# Refining a nanobody against Streptomyces immunity protein 50

The target, immunity protein 50 from a Streptomyces polymorphic toxin system: MELINLSDEEQGVVVRILRGGKFGEQPEYDFLEAEIIVSSHFAQGRLDLSISGYDLEVWRALLVSLSSGRSVTWLESGRSPRLIVNPEGDSGCAEISVYDAPVSQIEVTVPVSIDANWISRHRSKLDAIEREFPLI

The starting binder, a nanobody: QVQLVESGGGLVQAGGSLRLSCAASGYTLKHRPVGWYRQAPGKERELVAGISGGGDKTYYADSVKGRFTISRDNAKNTVYLQMNSLKPEDTAVYYCAAGAYYASEGNYWGQGTQVTVSS

The two are predicted to dock like this:
């Protein structure tokens, strides 16, 4: 299931949920295993990721900030990949950066075209993930 | 370098109490799920208690419900396991575990702390 899809016809960044994980035998999940995929005609990359319920709450709040045109950074824990989303005002474009720190320290920035409904689509994706993967 | 260190184990009589600590360095616990596990000799490791990364929700194995309490102190970057009404069956090495942000790294584990409950 896609949590994030910031792509156009040329290139993009996708965050996909692969499965839920549990420490024990309780019905709810403790975390989600995911991947970040960067795709373009020139380059492709993949990072694995473990997402907590807190990380999803932060993403929901960041969607509000993005709707007001502010740049956001998701996953600022110091030992995690980071996703940076920078809307370029009303230009119909955004820059999406993926930073693999502290491991490789490589940063990839992908410009993408966005439409007027992208925030509402991502809120719907987040709602669907929370229904499919109930987190503690 | 990530390090989890358990402490607070020891020998205690049945009915007694202990508080275990799991202190982290090189890793921030406050936004991550953390679990306490135990392993008795000749048995598989089992989850005892867990605490969520968001909202600090907790859950317990049936064998310890009402007796054990997991908690988090974010200022000290530490997770606790308060163990009350201890039984000889609680004798085990106790481990804490926390999930890495890279799913392929799995969990970080401590070295464990021995708890021995005598009758």
């Amino acid at each position: 299931m896609e949590l994030i899809n910031l792509s156009d016809e040329e290139q993009g960044v996708v965050v996909r949920i692969l499965r839920g994980g549990k420490f024990g035998e309780q019905p709810e999940y403790d975390f989600l295993e995911a991947e970040i995929i960067v795709s373009s005609h020139f380059a492709q990359g993949r990072l694995d990721l473990s997402i907590s319920g807190y990380d999803l709450e932060v993403w929901r709040a960041l969607l509000v900030s993005l709707s007001s045109g502010r740049s956001v950074t998701w996953l600022e824990s110091g030992r995690s990949p980071r996703l940076i989303v920078n809307p370029e005002g009303d230009s119909g474009c955004a820059e999406i950066s993926v930073y693999d720190a502290p491991v490789s320290q490589i940063e990839v920035t992908v410009p993408v075209s966005i439409d007027a409904n992208w925030i509402s689509r991502h809120r719907s994706k987040l709602d669907a993930i929370e229904r499919e993967f109930p987190l503690i | 370098q990530v390090q989890l260190v358990e402490s607070g184990g020891g020998l205690v009589q049945a009915g007694g109490s202990l508080r275990l600590s799991c202190a982290a360095s090189g890793y921030t616990l406050k936004h991550r799920p953390v679990g306490w596990y135990r392993q008795a000799p000749g048995k598989e490791r089992e989850l005892v208690a867990g605490i969520s990364g968001g909202g600090d929700k907790t859950y317990y194995a049936d064998s310890v419900k009402g007796r054990f309490t997991i908690s988090r102190d974010n200022a000290k970057n530490t997770v606790y396991l308060q163990m009350n009404s201890l039984k000889p069956e609680d004798t085990a090495v106790y481990y804490c575990a926390a999930g890495a942000y890279y799913a392929s790294e799995g969990n970080y584990w401590g070295q464990g702390t021995q708890v021995t409950v005598s009758s």

The site on the target includes strand residues D30, F31, E33 and D48 through I51, helical Y54 and D55, and loops bearing F23, S77 through P81, V103 and I136. The nanobody meets it with all three CDRs and part of its framework. Residues are numbered sequentially along each chain, not by an antibody scheme.

All structures and binding effects here come from computation, and none has been checked by experiment. Each mutant is built on and compared with the parent, the best design up to that point.

## Y108R

The Y108R mutant is predicted to associate with the target far less readily than the parent. In the parent, CDR3 residue Y108 only grazes target R79, and the mutant cannot be placed reliably on the target. Bringing one positive charge toward another may be the cause.

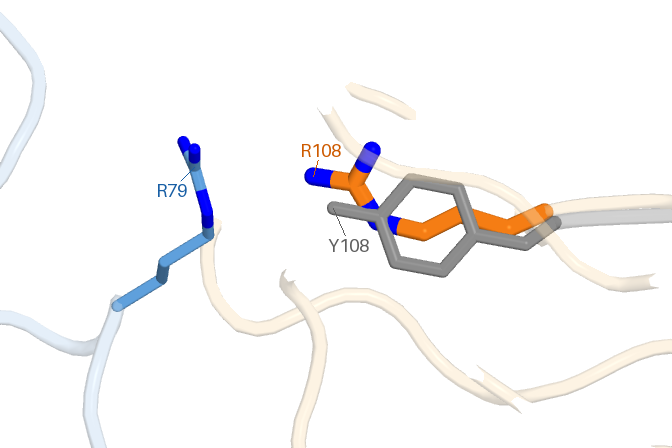
Y108R near target R79, with the old side chain gray, the new one orange and target residues blue. These views use one predicted model apiece and draw its polar contacts as dashes; a bond that most other predictions lack is treated as absent in the text.

## G26Y/Y59T

Where G26Y/Y59T is made, predicted affinity is roughly preserved. CDR1 position 26 goes from brushing target R79 to having no consistent contact. In CDR2, Y59 packs against target Q26, D30 and I136 and hydrogen-bonds to D30, whereas the shorter threonine just reaches I136. Binder Y101 gains contacts with target D55 and L75, which may offset the loss. The parent is kept.

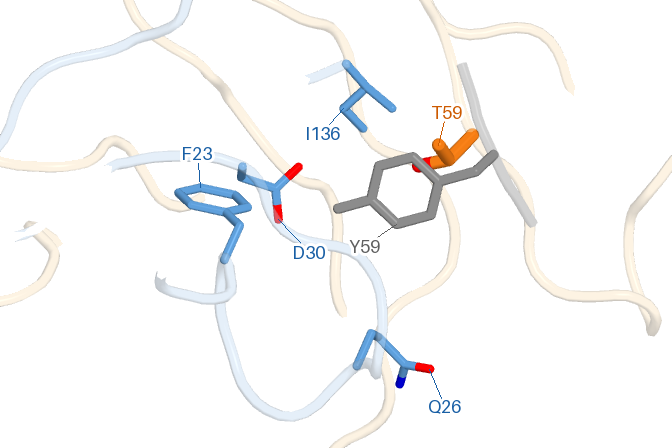
Y59T with target F23, Q26, D30 and I136.

## Y101E

As for Y101E, the binder is expected to end up binding worse. CDR3 residue Y101 pairs its backbone with that of target S50, hydrogen-bonds to S77 and lies against S77, R79 and S80. Glutamate keeps all of this except the packing against S77. Elsewhere, binder R32, P33 and Y59 lose contacts, so the cost may be spread across the interface.

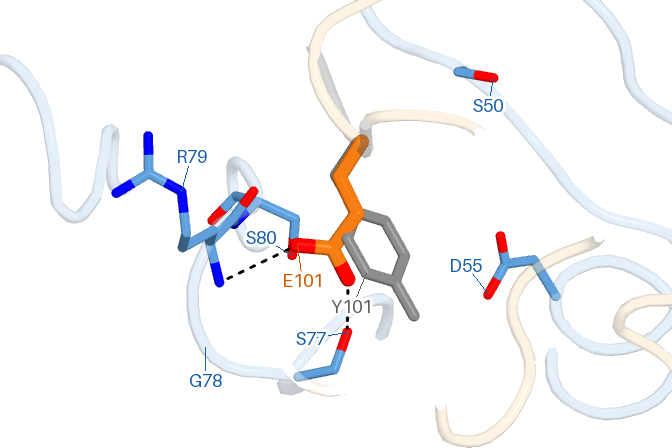
Y101E with target S50, D55 and S77 through S80.

## A100T

Here's what A100T does in the model: it lowers affinity sharply. Binder A100, in CDR3, makes only glancing contact with target S50, and the mutant has no dependable bound structure. The contacts do not explain this, though a branched side chain could disturb the loop's shape.

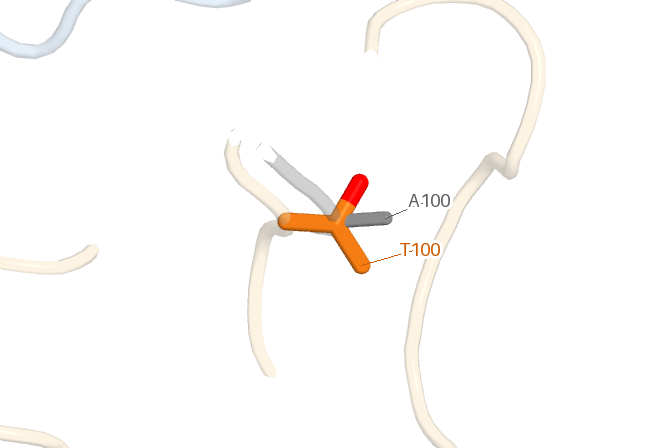
A100T, with no target residue close enough to be drawn.

## S104N

The S104N mutant is computed to associate about as readily as the parent. In CDR3, S104 hydrogen-bonds to target D48 through both backbone and side chain, while asparagine hardly meets it. New hydrogen bonds from binder H31 to target S77 and binder Y101 to target D55 may compensate. The replacement is not retained.

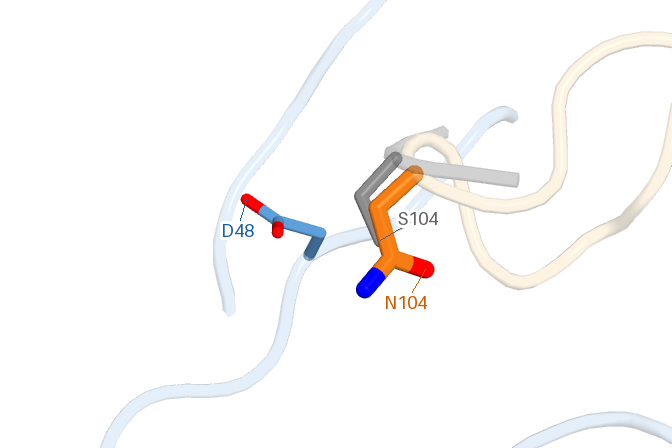
S104N beside target D48.

## Y59L/S104P

With Y59L/S104P, predicted affinity drops steeply, and no trustworthy complex emerges. Leucine lacks the hydroxyl that CDR2 Y59 offers target D30. Proline at CDR3 position 104 constrains the backbone and cannot donate hydrogen bonds to target D48. Both positions have tolerated other replacements, so proline's rigidity is a plausible suspect, but its effect is not isolated.

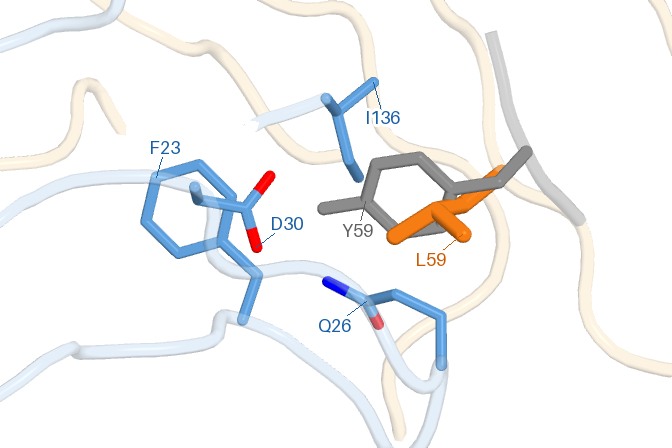
Y59L with target F23, Q26, D30 and I136, the mutant laid onto the parent's pose.

## G54L/Y101F

As for G54L/Y101F, the model has the binder binding far worse, with no well-defined placement. CDR2 residue G54 sits lightly against target Y54 and I136, and leucine there adds bulk and restricts the backbone. Phenylalanine at binder position 101 keeps the ring but loses the hydroxyl available to bond with target S77. Either replacement could be responsible.

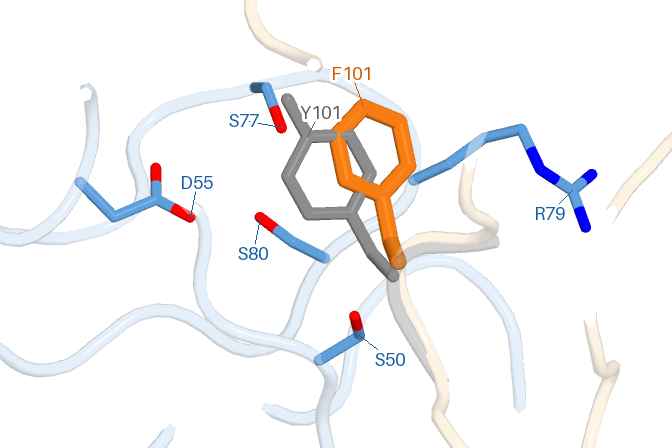
Y101F with target S50, D55, S77, R79 and S80.

## R32S/G53Y

The predicted effect of R32S/G53Y is a large fall in affinity. In CDR1, R32 hydrogen-bonds to target S50 and forms a salt bridge with D55, while binder G53 in CDR2 skims target Y54. The mutant's position on the target is uncertain. Serine may be too short to reach S50, or tyrosine too large for the space that glycine occupies.

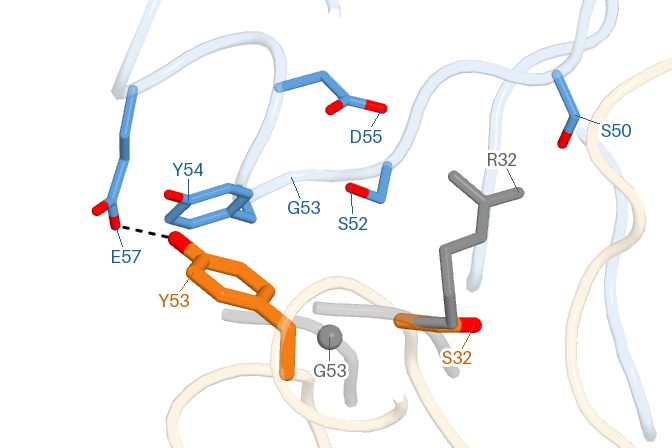
R32S/G53Y with target S50, S52, G53, Y54, D55 and E57.

## Y102D

The Y102D mutant is expected to associate far less readily than the parent, and it yields no reliable complex. CDR3 residue Y102 rests against target S80, P81 and V103 and hydrogen-bonds to target D100 and the backbone of A101. Aspartate probably cannot fill this space or reach those partners, and it brings negative charge to an already acidic region.

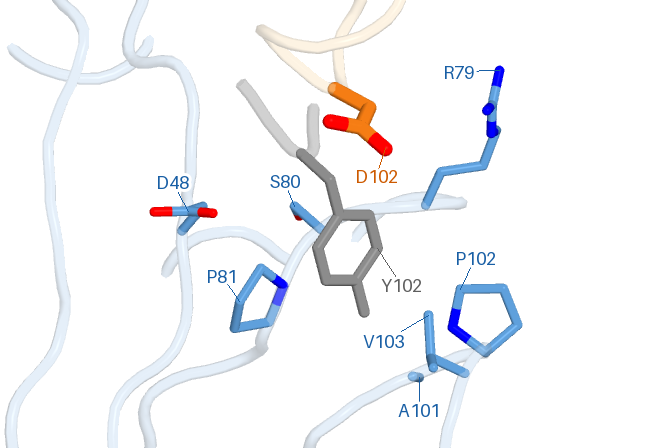
Y102D with target D48, R79 through P81 and A101 through V103.

## S52G

Where S52G is made, computed affinity climbs. Binder S52, in CDR2, packs against target I136, and glycine makes only faint contact there. Binder R32 also loses a hydrogen bond to target S50, so the contacts do not account for the gain. Glycine may give the loop room to settle. This mutant becomes the parent.

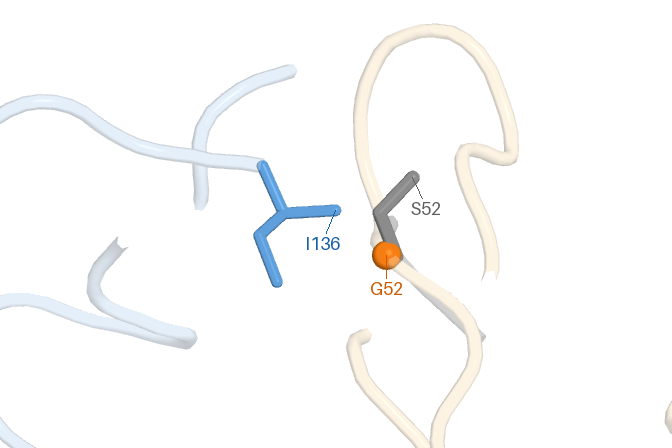
S52G beside target I136.

## V34I/Y102W

As for V34I/Y102W, the binder is predicted to bind much worse, and its placement is unresolved. CDR1 residue V34 has only marginal contact with target F23. Tryptophan at binder position 102 is larger than tyrosine and lacks its hydroxyl, so it may fit poorly between target P81 and V103. Together with Y102D, this suggests a preference for tyrosine, although V34I could contribute.

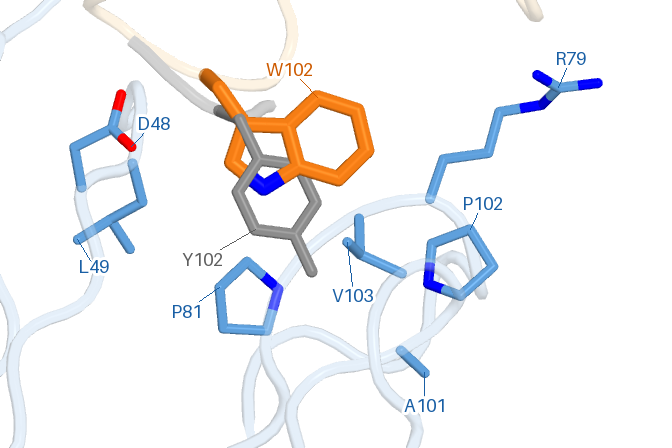
Y102W with target D48, L49, R79, P81 and A101 through V103.

## H31R/G99R

Here's what H31R/G99R does to the binder: it raises predicted affinity. In CDR1, R31 keeps the histidine's backbone hydrogen bond to target S52 and its packing against Y54, and adds a salt bridge to E76. In CDR3, G99 only brushes target F23, but R99 lies against F23 and F31, forms a salt bridge with E33 and hydrogen-bonds to S50.

Arginine seems suited to this surface, since its long stem can cover aromatic rings while its charged tip reaches acidic groups. The two contributions cannot be separated, and both replacements enter the parent.

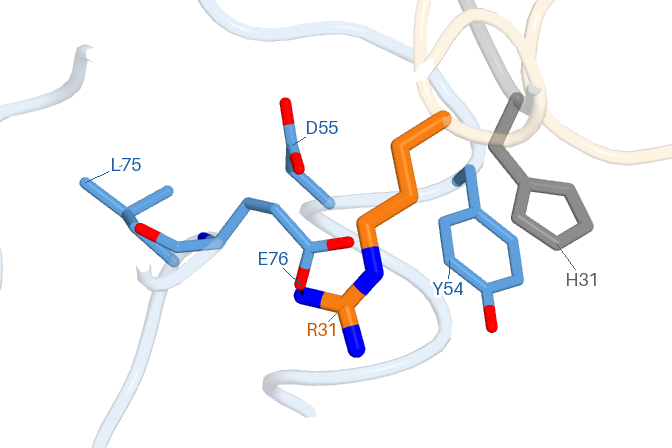
H31R with target Y54, D55, L75 and E76.

## G52L

The G52L mutant is modelled as associating less readily than the parent. Leucine at this CDR2 position packs against target F23, Q26 and D30, which glycine does not reach. However, binder P33 loses its packing against D30, and binder Y59 its hydrogen bond to it. Since glycine outperforms both serine and leucine, a side chain here probably crowds its neighbors.

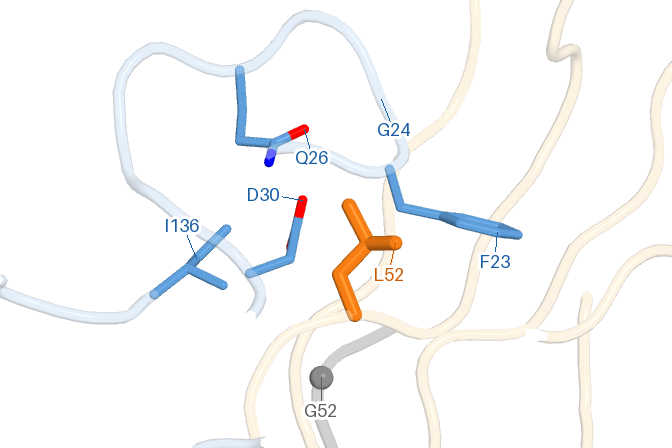
G52L with target F23, G24, Q26, D30 and I136.

## R32E/N107V

With R32E/N107V, expected affinity slips. In CDR1, R32 bonds to the backbone of target S50 and pairs with D55, but glutamate holds no lasting contact, perhaps because D55 repels it. Binder R99 trades its salt bridge with target E33 for one with D55. In CDR3, V107 packs against target F23 more fully than asparagine does, yet the pair is not kept.

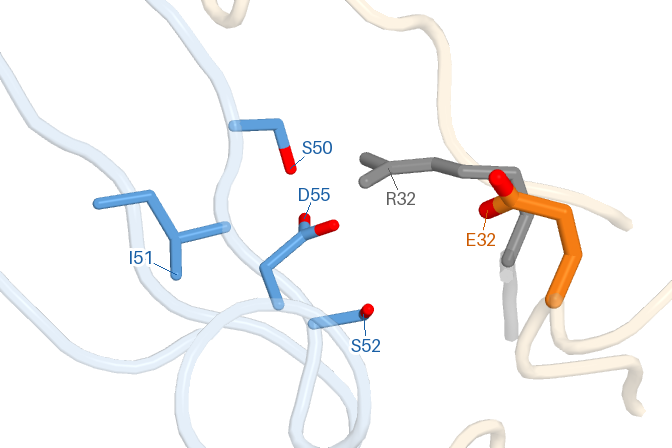
R32E with target S50, I51, S52 and D55.

## N107K

As for N107K, the binder ends up with far weaker predicted binding. CDR3 residue N107 just grazes target F23, and lysine finds no stable partner. Binder L47 loses contact with target G24, and binder Y59 with target D30. A charge beside the nonpolar F23 ring may unsettle this side of the interface.

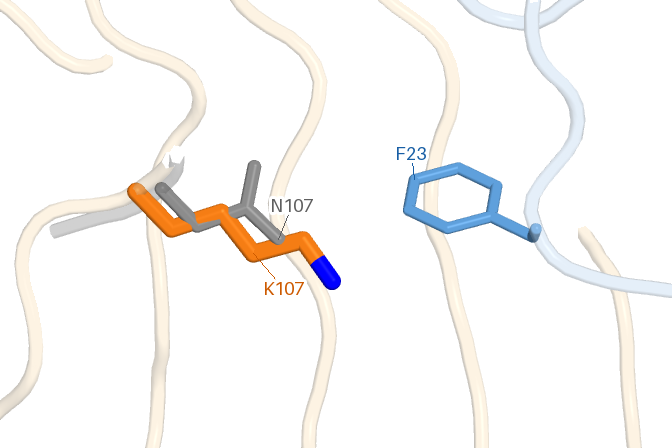
N107K beside target F23.

## R32Q/Y101D

The computed effect of R32Q/Y101D is higher affinity. In CDR1, Q32 gives up the arginine's salt bridge to target D55 but keeps the hydrogen bond to the S50 backbone and packs against S50. In CDR3, D101 preserves the backbone pairing with S50, while its side chain leaves target D55, L75 and E76 and lies against R79 and S80. Binder R31 gains contacts with D55, L75 and the S50 backbone.

The smaller side chains may open space for R31, which the parent of Y101E lacked. Neither replacement is tested alone, and both are carried forward.

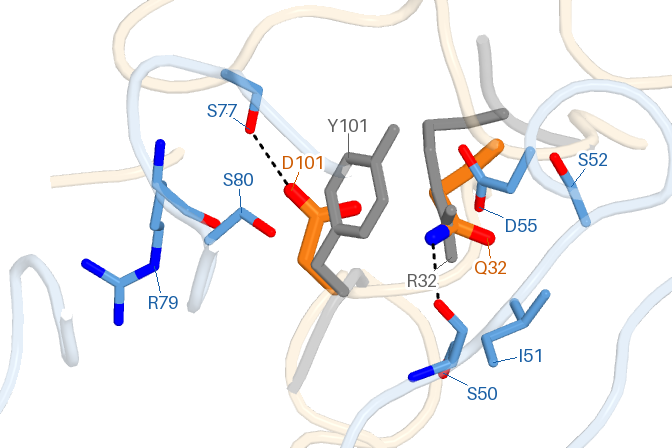
R32Q/Y101D with target S50, I51, S52, D55, S77, R79 and S80.

## The resulting design

The best design is H31R/R32Q/S52G/G99R/Y101D. It is predicted to bind far better than the starting nanobody, and its interface is modelled with confidence.

Its sequence: QVQLVESGGGLVQAGGSLRLSCAASGYTLKRQPVGWYRQAPGKERELVAGIGGGGDKTYYADSVKGRFTISRDNAKNTVYLQMNSLKPEDTAVYYCAARADYASEGNYWGQGTQVTVSS

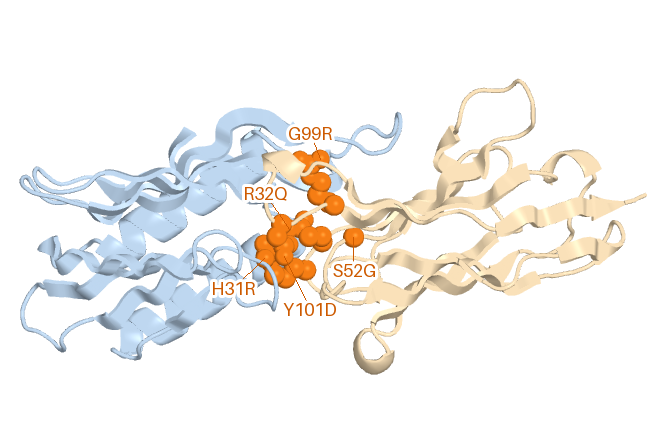
The whole final complex, with the target pale blue, the binder pale orange and side chains that differ from the start as orange spheres.

## What this target wants from a binder

The predictions favor an interface centered on target S50, which receives hydrogen bonds from binder positions 31, 32 and 99 through 101. Arginines at binder 31 and 99 pair with target D55 and E33 while covering nearby aromatic rings. Alongside them, the favored combination is neutral, polar glutamine at 32 and short, acidic aspartate at 101, next to target R79.

The models also favor keeping binder Y102 against target P81 and V103, a small alanine at 100 and glycine at 52. Binder P33, Y37 and L47 surround target F23. Binder Y59 and S104 bond to target D30 and D48, but appear more replaceable.

Positive charge is not welcome everywhere: lysine at binder 107 and arginine at 108 are both predicted to be very costly. Bulk at 52, threonine at 100 and aspartate at 102 are also disfavored. Large residues at 53 or 54, glutamate or serine at 32, tryptophan at 102 and proline at 104 warrant caution, although each is tested only alongside another replacement.